An arginine on a helix of the target, an archaeal CopY family transcriptional regulator, marked one edge of this binding site. A loop of the starting design, a 63-residue minibinder, lay against it, while the binder's helices covered a neighbouring stretch rich in threonine, alanine and valine.

The target sequence: MVNQLSNIKKIQLEKKGLETILSTLEADIMHLLWKKSPLRVKEIHKELGEKHDVALTTIAVTTDRLYQRGIVKRHIEPGRGGLHYLYYPSKSKNEFGKTIVDQTVNKLIETFGSAAVSYFDQRFKKSVKSKK

The starting binder: NPFSYDTPLSDEMLREYNEAQDEYMRENGLSEDDEDDELWDPGSPFMQQIKQDAEERYLRRRQ

Structure prediction before any mutation:
Amino acid sequence: MVNQLSNIKKIQLEKKGLETILSTLEADIMHLLWKKSPLRVKEIHKELGEKHDVALTTIAVTTDRLYQRGIVKRHIEPGRGGLHYLYYPSKSKNEFGKTIVDQTVNKLIETFGSAAVSYFDQRFKKSVKSKK
Amino acid sequence: NPFSYDTPLSDEMLREYNEAQDEYMRENGLSEDDEDDELWDPGSPFMQQIKQDAEERYLRRRQ
Repeated sequence: MVNQLSNIKKIQLEKKGLETILSTLEADIMHLLWKKSPLRVKEIHKELGEKHDVALTTIAVTTDRLYQRGIVKRHIEPGRGGLHYLYYPSKSKNEFGKTIVDQTVNKLIETFGSAAVSYFDQRFKKSVKSKK
Repeated sequence: NPFSYDTPLSDEMLREYNEAQDEYMRENGLSEDDEDDELWDPGSPFMQQIKQDAEERYLRRRQ
């Protein structure tokens, strides 16, 4: 994802928030973790499994992929048969939202060059000066 | 590598994970609600086997 221009092909302009760069399942996992972390995979599946029609293994793999991408973190506890992971977000919802905005703005700048830079510079100056 | 973490999981791949789990649970008479939590950790031998089985079937079906 990062070493390609895949973000442009995967930015869905009709979508909002997390779904611009996450799947619907991934976005729902993040919303759940921001409300109730730390959670085990089984707990995530209990909340989301029927809605998405996915098995526990699918939640486990999807959550592990979010961990490998640095979007969530995990704490490891010893358990029967192996490691026991508790997942939580790497960033607050607001901090993650800023990351999405930053990536989207950067992609627009990559695509449209100086025109995009001029537009966003003008727009951001307007917002900052609103108190005056 | 279609299983890179940077590549979004396709709906087809999600179905393969669902099917692999369904087969395991059926063969062993198991229920998701009654299983030890550690069984479902990504590092467990159980999860590694299901992941491997699902990915092998996915690759076979793409031919």

All the structures and binding outcomes here came from computation, and none was measured. A script chose the mutations, applying each set to the best design so far.

The first trial was p.Ser4Glu/p.Tyr17Asn, and predicted binding was impaired. The binder's Ser4 had hydrogen-bonded through its backbone to that arginine, target Arg65, while Tyr17 in the binder's first helix had rested on target Thr58 and Val61. The variant had no reliable pose. Losing the aromatic ring may have hurt, but the two mutations were not separated.

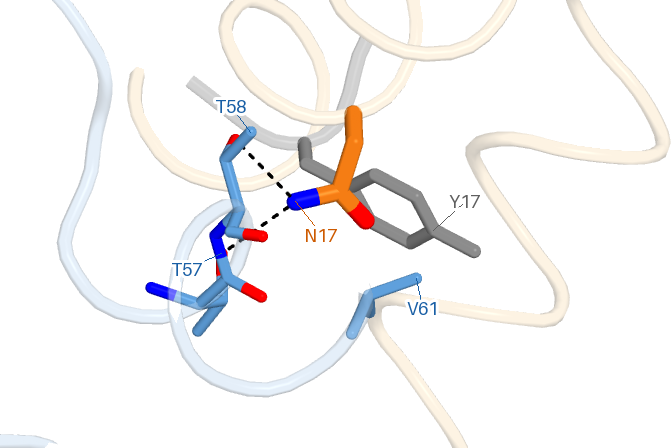
The p.Tyr17Asn mutation, with the old side chain gray, the new one orange, and target Thr57, Thr58 and Val61 blue. In every panel, a dashed line is a polar contact in that particular model; only those that persist from model to model count as bonds in the text.

Here's what p.Thr7Ile did to the starting binder: it lowered predicted affinity. The backbone of loop residue Thr7 had bonded to target Arg65, and with isoleucine the binder could not be placed confidently. Isoleucine has the same backbone groups, so that contact alone did not explain the result.

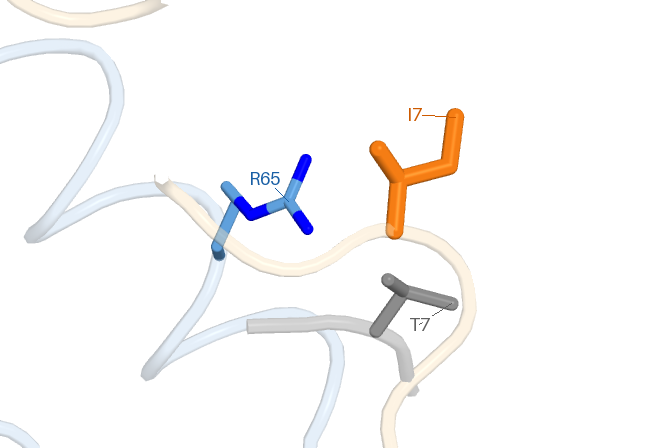
The p.Thr7Ile mutation beside target Arg65.

With p.Pro8Met/p.Glu32Thr, the binder was expected to bind less avidly. In its loops, Pro8 had only grazed target Arg65, and Glu32 had leaned on target Leu56. No dependable pose emerged to show which change mattered.

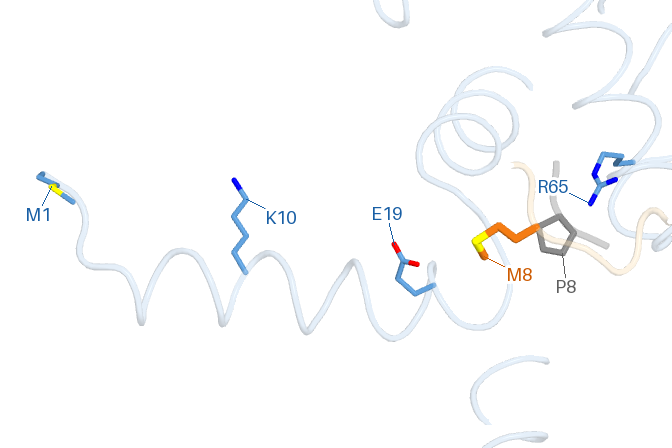
The p.Pro8Met mutation with target Met1, Lys10, Glu19 and Arg65.

Modelled binding under p.Asn18Tyr/p.Met47Ser was impaired. Binder Asn18 had hydrogen-bonded to target Thr58 and the backbone of Asp53 and Ala55, and touched Val54. Met47, in the binder's second helix, had covered target Thr57 and Ala60. The pose became uncertain, perhaps through crowding by tyrosine, loss of methionine's greasy surface, or both.

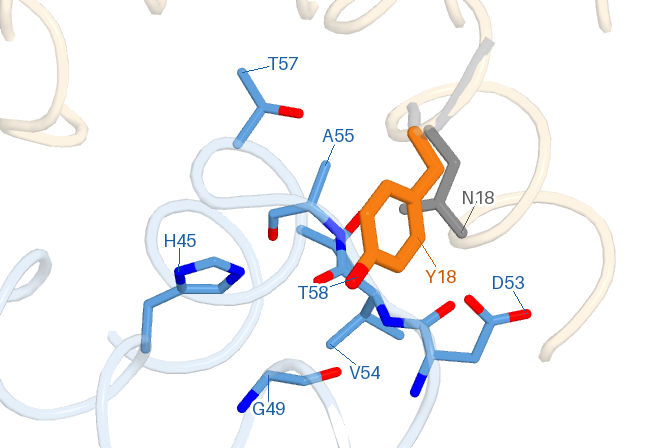
The p.Asn18Tyr mutation, laid onto the earlier design's pose, near target Asp53, Val54, Ala55 and Thr58.

Here's what p.Asn18Ser did: it raised predicted affinity. Serine gave up target Asp53 and Val54, but kept the bonds to Ala55 and Thr58 and nestled against Ala55. The backbones of binder Ser18 and Leu14 also gained hydrogen bonds to target Thr58, suggesting that a smaller polar side chain let the helix settle closer. This became the best design so far.

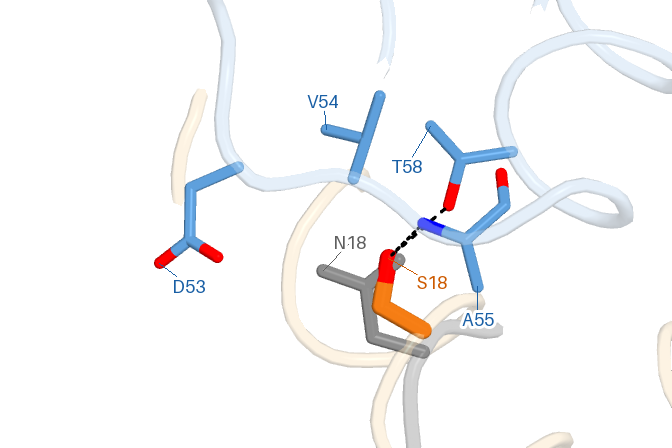
The p.Asn18Ser mutation with target Asp53, Val54, Ala55 and Thr58.

With p.Leu9Asn added to that design, the binder was predicted to bind far less avidly. Its loop residue Leu9 had lain against target Arg65, and the variant found no convincing pose. Arginine has a hydrocarbon stem beneath its charged tip, which may suit leucine better than a polar amide.

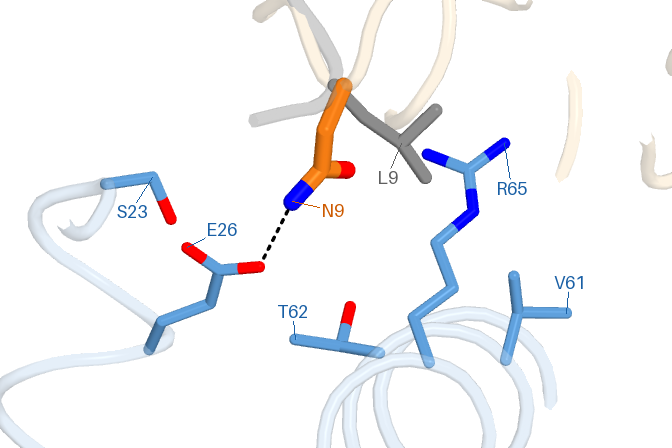
The p.Leu9Asn mutation among target Ser23, Glu26, Val61, Thr62 and Arg65.

Computed binding under p.Glu32Tyr/p.Lys51Val was severely impaired. Binder Glu32 had contacted target Leu56, and Lys51, in the binder's second helix, had reached target Val61. Valine may have been too short or tyrosine too bulky, but no trustworthy pose was available to tell.

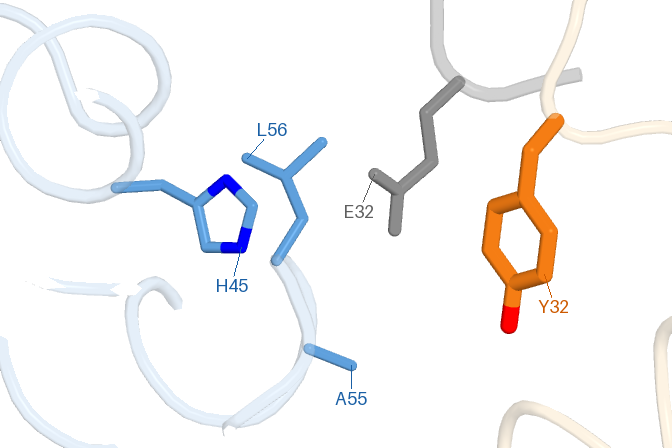
The p.Glu32Tyr mutation near target His45, Ala55 and Leu56.

Here's what p.Tyr17Thr/p.Glu35Ile did: it lowered modelled affinity. Binder residue 17 kept target Thr58 but traded Val61 for Thr57, while residue 35 still only brushed target Lys42. Elsewhere, binder Pro42 lost target Tyr85, and contacts appeared with target Thr57, Asp64 and Leu83. New contacts were no guarantee of a better prediction.

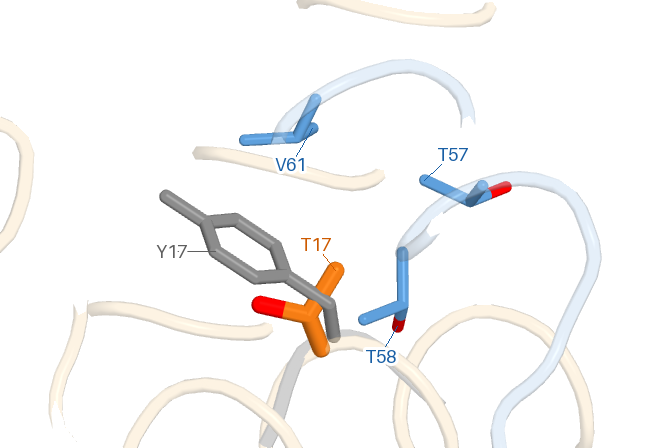
The p.Tyr17Thr mutation with target Thr57, Thr58 and Val61.

With p.Pro8Glu, the binder was expected to hold the target less tightly. Where proline had skimmed target Arg65, glutamate rested on target Ser23. The contacts offered no clear explanation, though the loop may have missed proline's stiffness.

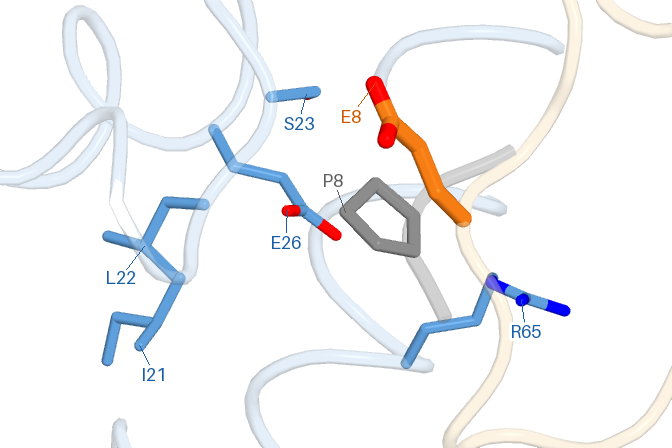
The p.Pro8Glu mutation near target Ile21, Leu22, Ser23, Glu26 and Arg65.

Predicted binding under p.Thr7Val/p.Gln21Asn was weakened. Binder Val7 retained the backbone bond to target Arg65. In the binder's first helix, Asn21 still touched target Ala55 and bonded to Thr57, but lacked glutamine's bonds to the backbone of Leu56 and Thr57. Despite new loop contacts, binder Leu14, Tyr17 and Ser18 all lost interactions with target Thr58, hinting at a less well seated helix.

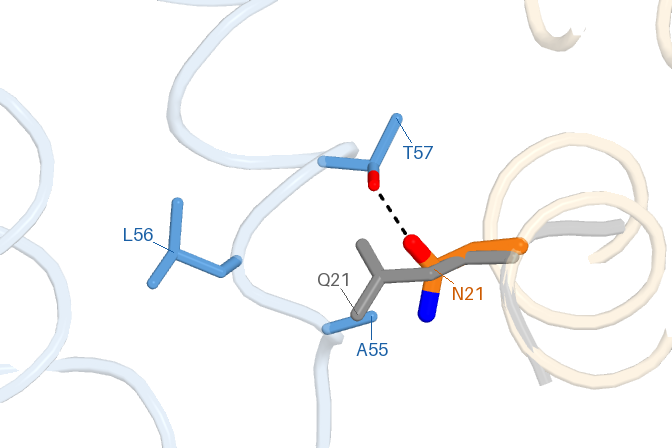
The p.Gln21Asn mutation with target Ala55, Leu56 and Thr57.

Here's what p.Gln21Met did: it sharply lowered predicted affinity. Glutamine's hydrogen bonds to target Leu56 and Thr57 gave way to an unresolved pose. Methionine is similar in length but nonpolar, so this position probably needed some ability to hydrogen-bond.

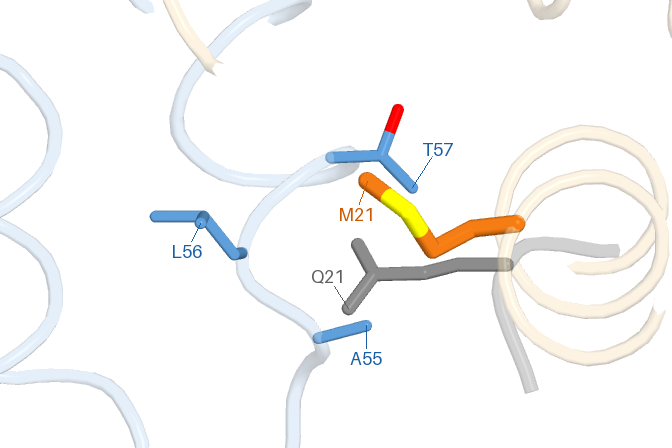
The p.Gln21Met mutation beside target Ala55, Leu56 and Thr57.

With p.Glu32Leu, the binder was modelled as binding less avidly. Leucine might seem a natural partner for target Leu56, which glutamate had touched, yet it made no consistent contact with the target. A new contact between binder Glu38 and target Gly81 apparently did not compensate.

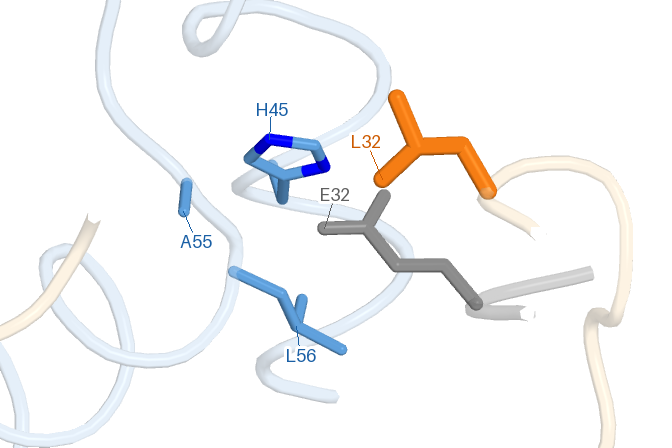
The p.Glu32Leu mutation near target His45, Ala55 and Leu56.

Computed binding under p.Phe3Glu was greatly impaired. Binder loop residue Phe3 had made a backbone hydrogen bond to target Arg65, and the variant could not be positioned reliably. That bond did not explain the side-chain preference, but simply putting an acid near the arginine was no help.

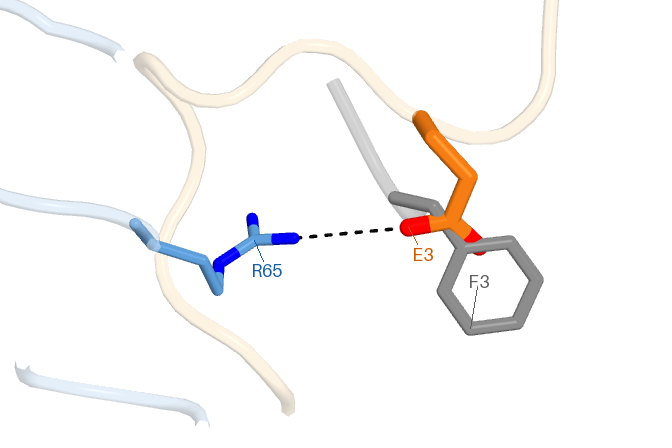
The p.Phe3Glu mutation with target Arg65.

Here's what p.Leu14His did: it reduced expected affinity. Histidine still touched target Thr58, but the backbone bond from this position disappeared, as did binder Tyr17's packing and Ser18's bonds to the same threonine. The polar ring may have nudged the first helix out of place.

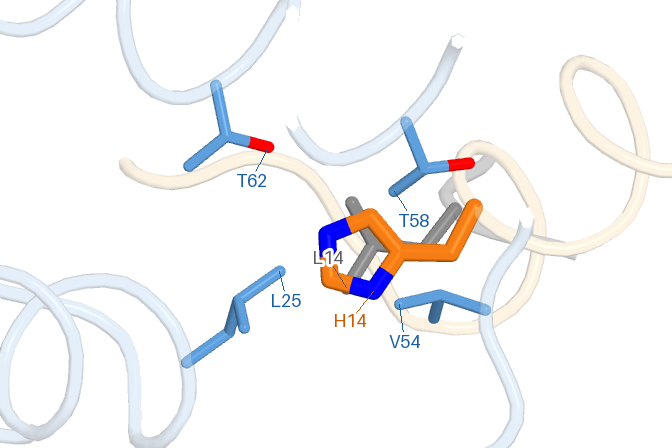
The p.Leu14His mutation among target Leu25, Val54, Thr58 and Thr62.

With p.Ser4Pro, the binder was predicted to bind more avidly. Proline made the same backbone bond to target Arg65 as serine, so the contacts did not account for the gain. Its ring restricts the backbone and may have steadied the loop. Pro4 joined Ser18 in the best design so far.

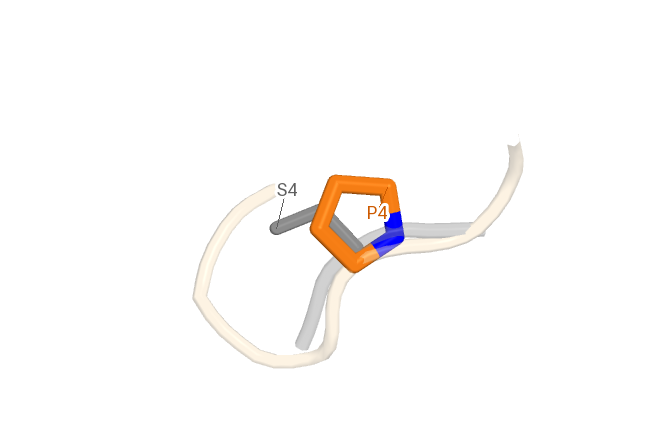
The p.Ser4Pro mutation, with no target residue near enough to be drawn.

Modelled binding under p.Pro42Gly was severely impaired. Binder loop residue Pro42 had sat against target Asp64 and Tyr85, and with glycine no credible pose remained. Glycine removes packing surface and frees the backbone, either of which could have been costly.

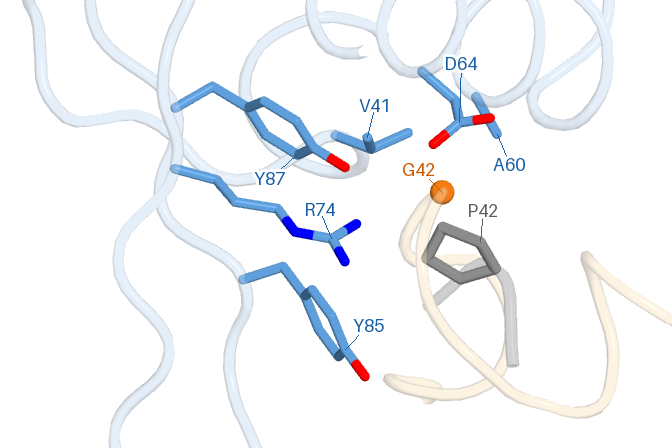
The p.Pro42Gly mutation near target Ala60, Asp64, Tyr85 and Tyr87.

Here's what p.Gln21His/p.Pro42Ile did: it greatly raised predicted affinity. Binder Ile42 kept target Asp64 and Tyr85 and also reached Ala60 and Val61, good company for a branched hydrophobic side chain. Binder His21 lost glutamine's bonds to the target backbone, but lay across Ala55, Leu56 and Thr57 and still hydrogen-bonded to Thr57. Binder Asp41 gained a bond to the backbone of target Tyr85, and binder Met47 picked up target Leu56 as Glu32 let it go. Neither mutation was tried alone, so they shared the credit, and both were carried forward.

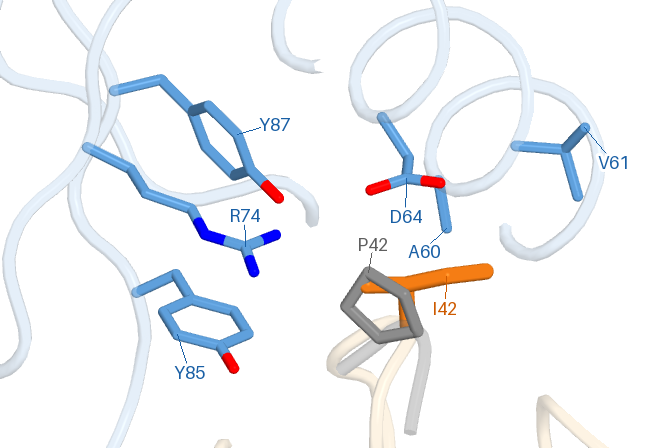
The p.Pro42Ile mutation with target Ala60, Val61, Asp64 and Tyr85.

With p.Tyr5Lys/p.His21Tyr, the binder was expected to bind far less avidly. Its loop residue Tyr5 had spread over target Arg65, Gln68 and Arg69, and its His21 had fitted against target Ala55 through Thr57. The variant had no reliable pose. The arginines may have repelled lysine, or tyrosine may have been too large for histidine's spot.

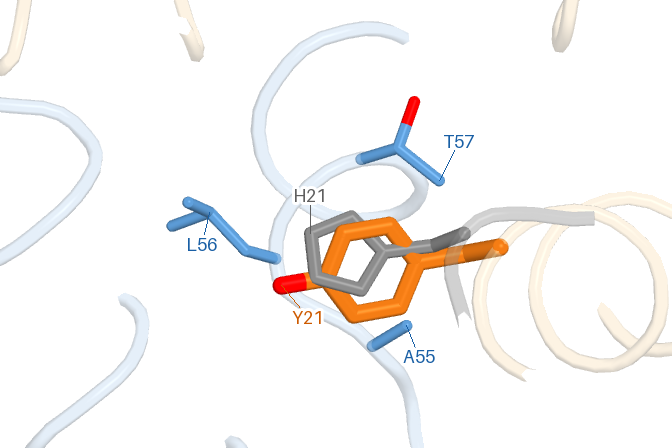
The p.His21Tyr mutation beside target Ala55, Leu56 and Thr57.

The best design overall therefore carried p.Ser4Pro/p.Asn18Ser/p.Gln21His/p.Pro42Ile. It was predicted to bind far better than the starting design, and its interface was modelled with confidence.

Its sequence: NPFPYDTPLSDEMLREYSEAHDEYMRENGLSEDDEDDELWDIGSPFMQQIKQDAEERYLRRRQ

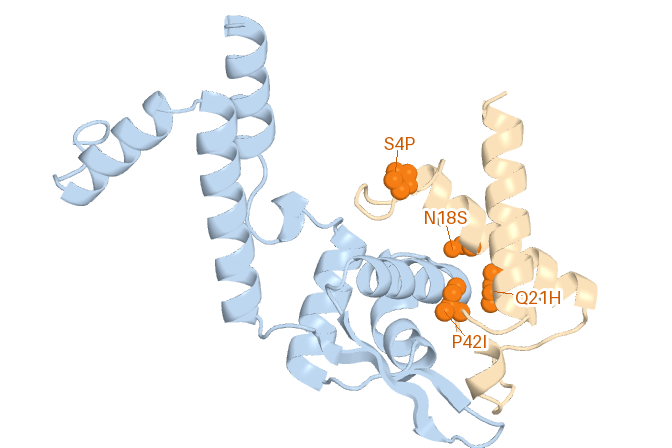
The whole final complex, with the target pale blue, the binder pale orange, and side chains that differ from the start as orange spheres.

Around target Arg65, the predictions favored a binder loop offering backbone hydrogen bonds from Phe3, Pro4 and Thr7, with packing from Tyr5 and Leu9. Along target Ala55 through Val61, they favored hydrophobic Leu14, aromatic Tyr17, a small hydrogen-bonding side chain at binder position 18, and one at 21 that could both pack and bond to target Thr57. Binder Met47, Ile50 and Lys51 also covered this stretch. Between target Ala60 and Tyr85, they favored a hydrophobic side chain at binder position 42, with isoleucine doing best when paired with His21.

The single changes most strongly disfavored in the binder were glutamate at 3, asparagine at 9, methionine at 21 and glycine at 42. Isoleucine at 7, glutamate at 8, histidine at 14 and leucine at 32 also lowered predicted affinity, as did the variants that loosened the first helix's hydrogen bonds to target Thr58.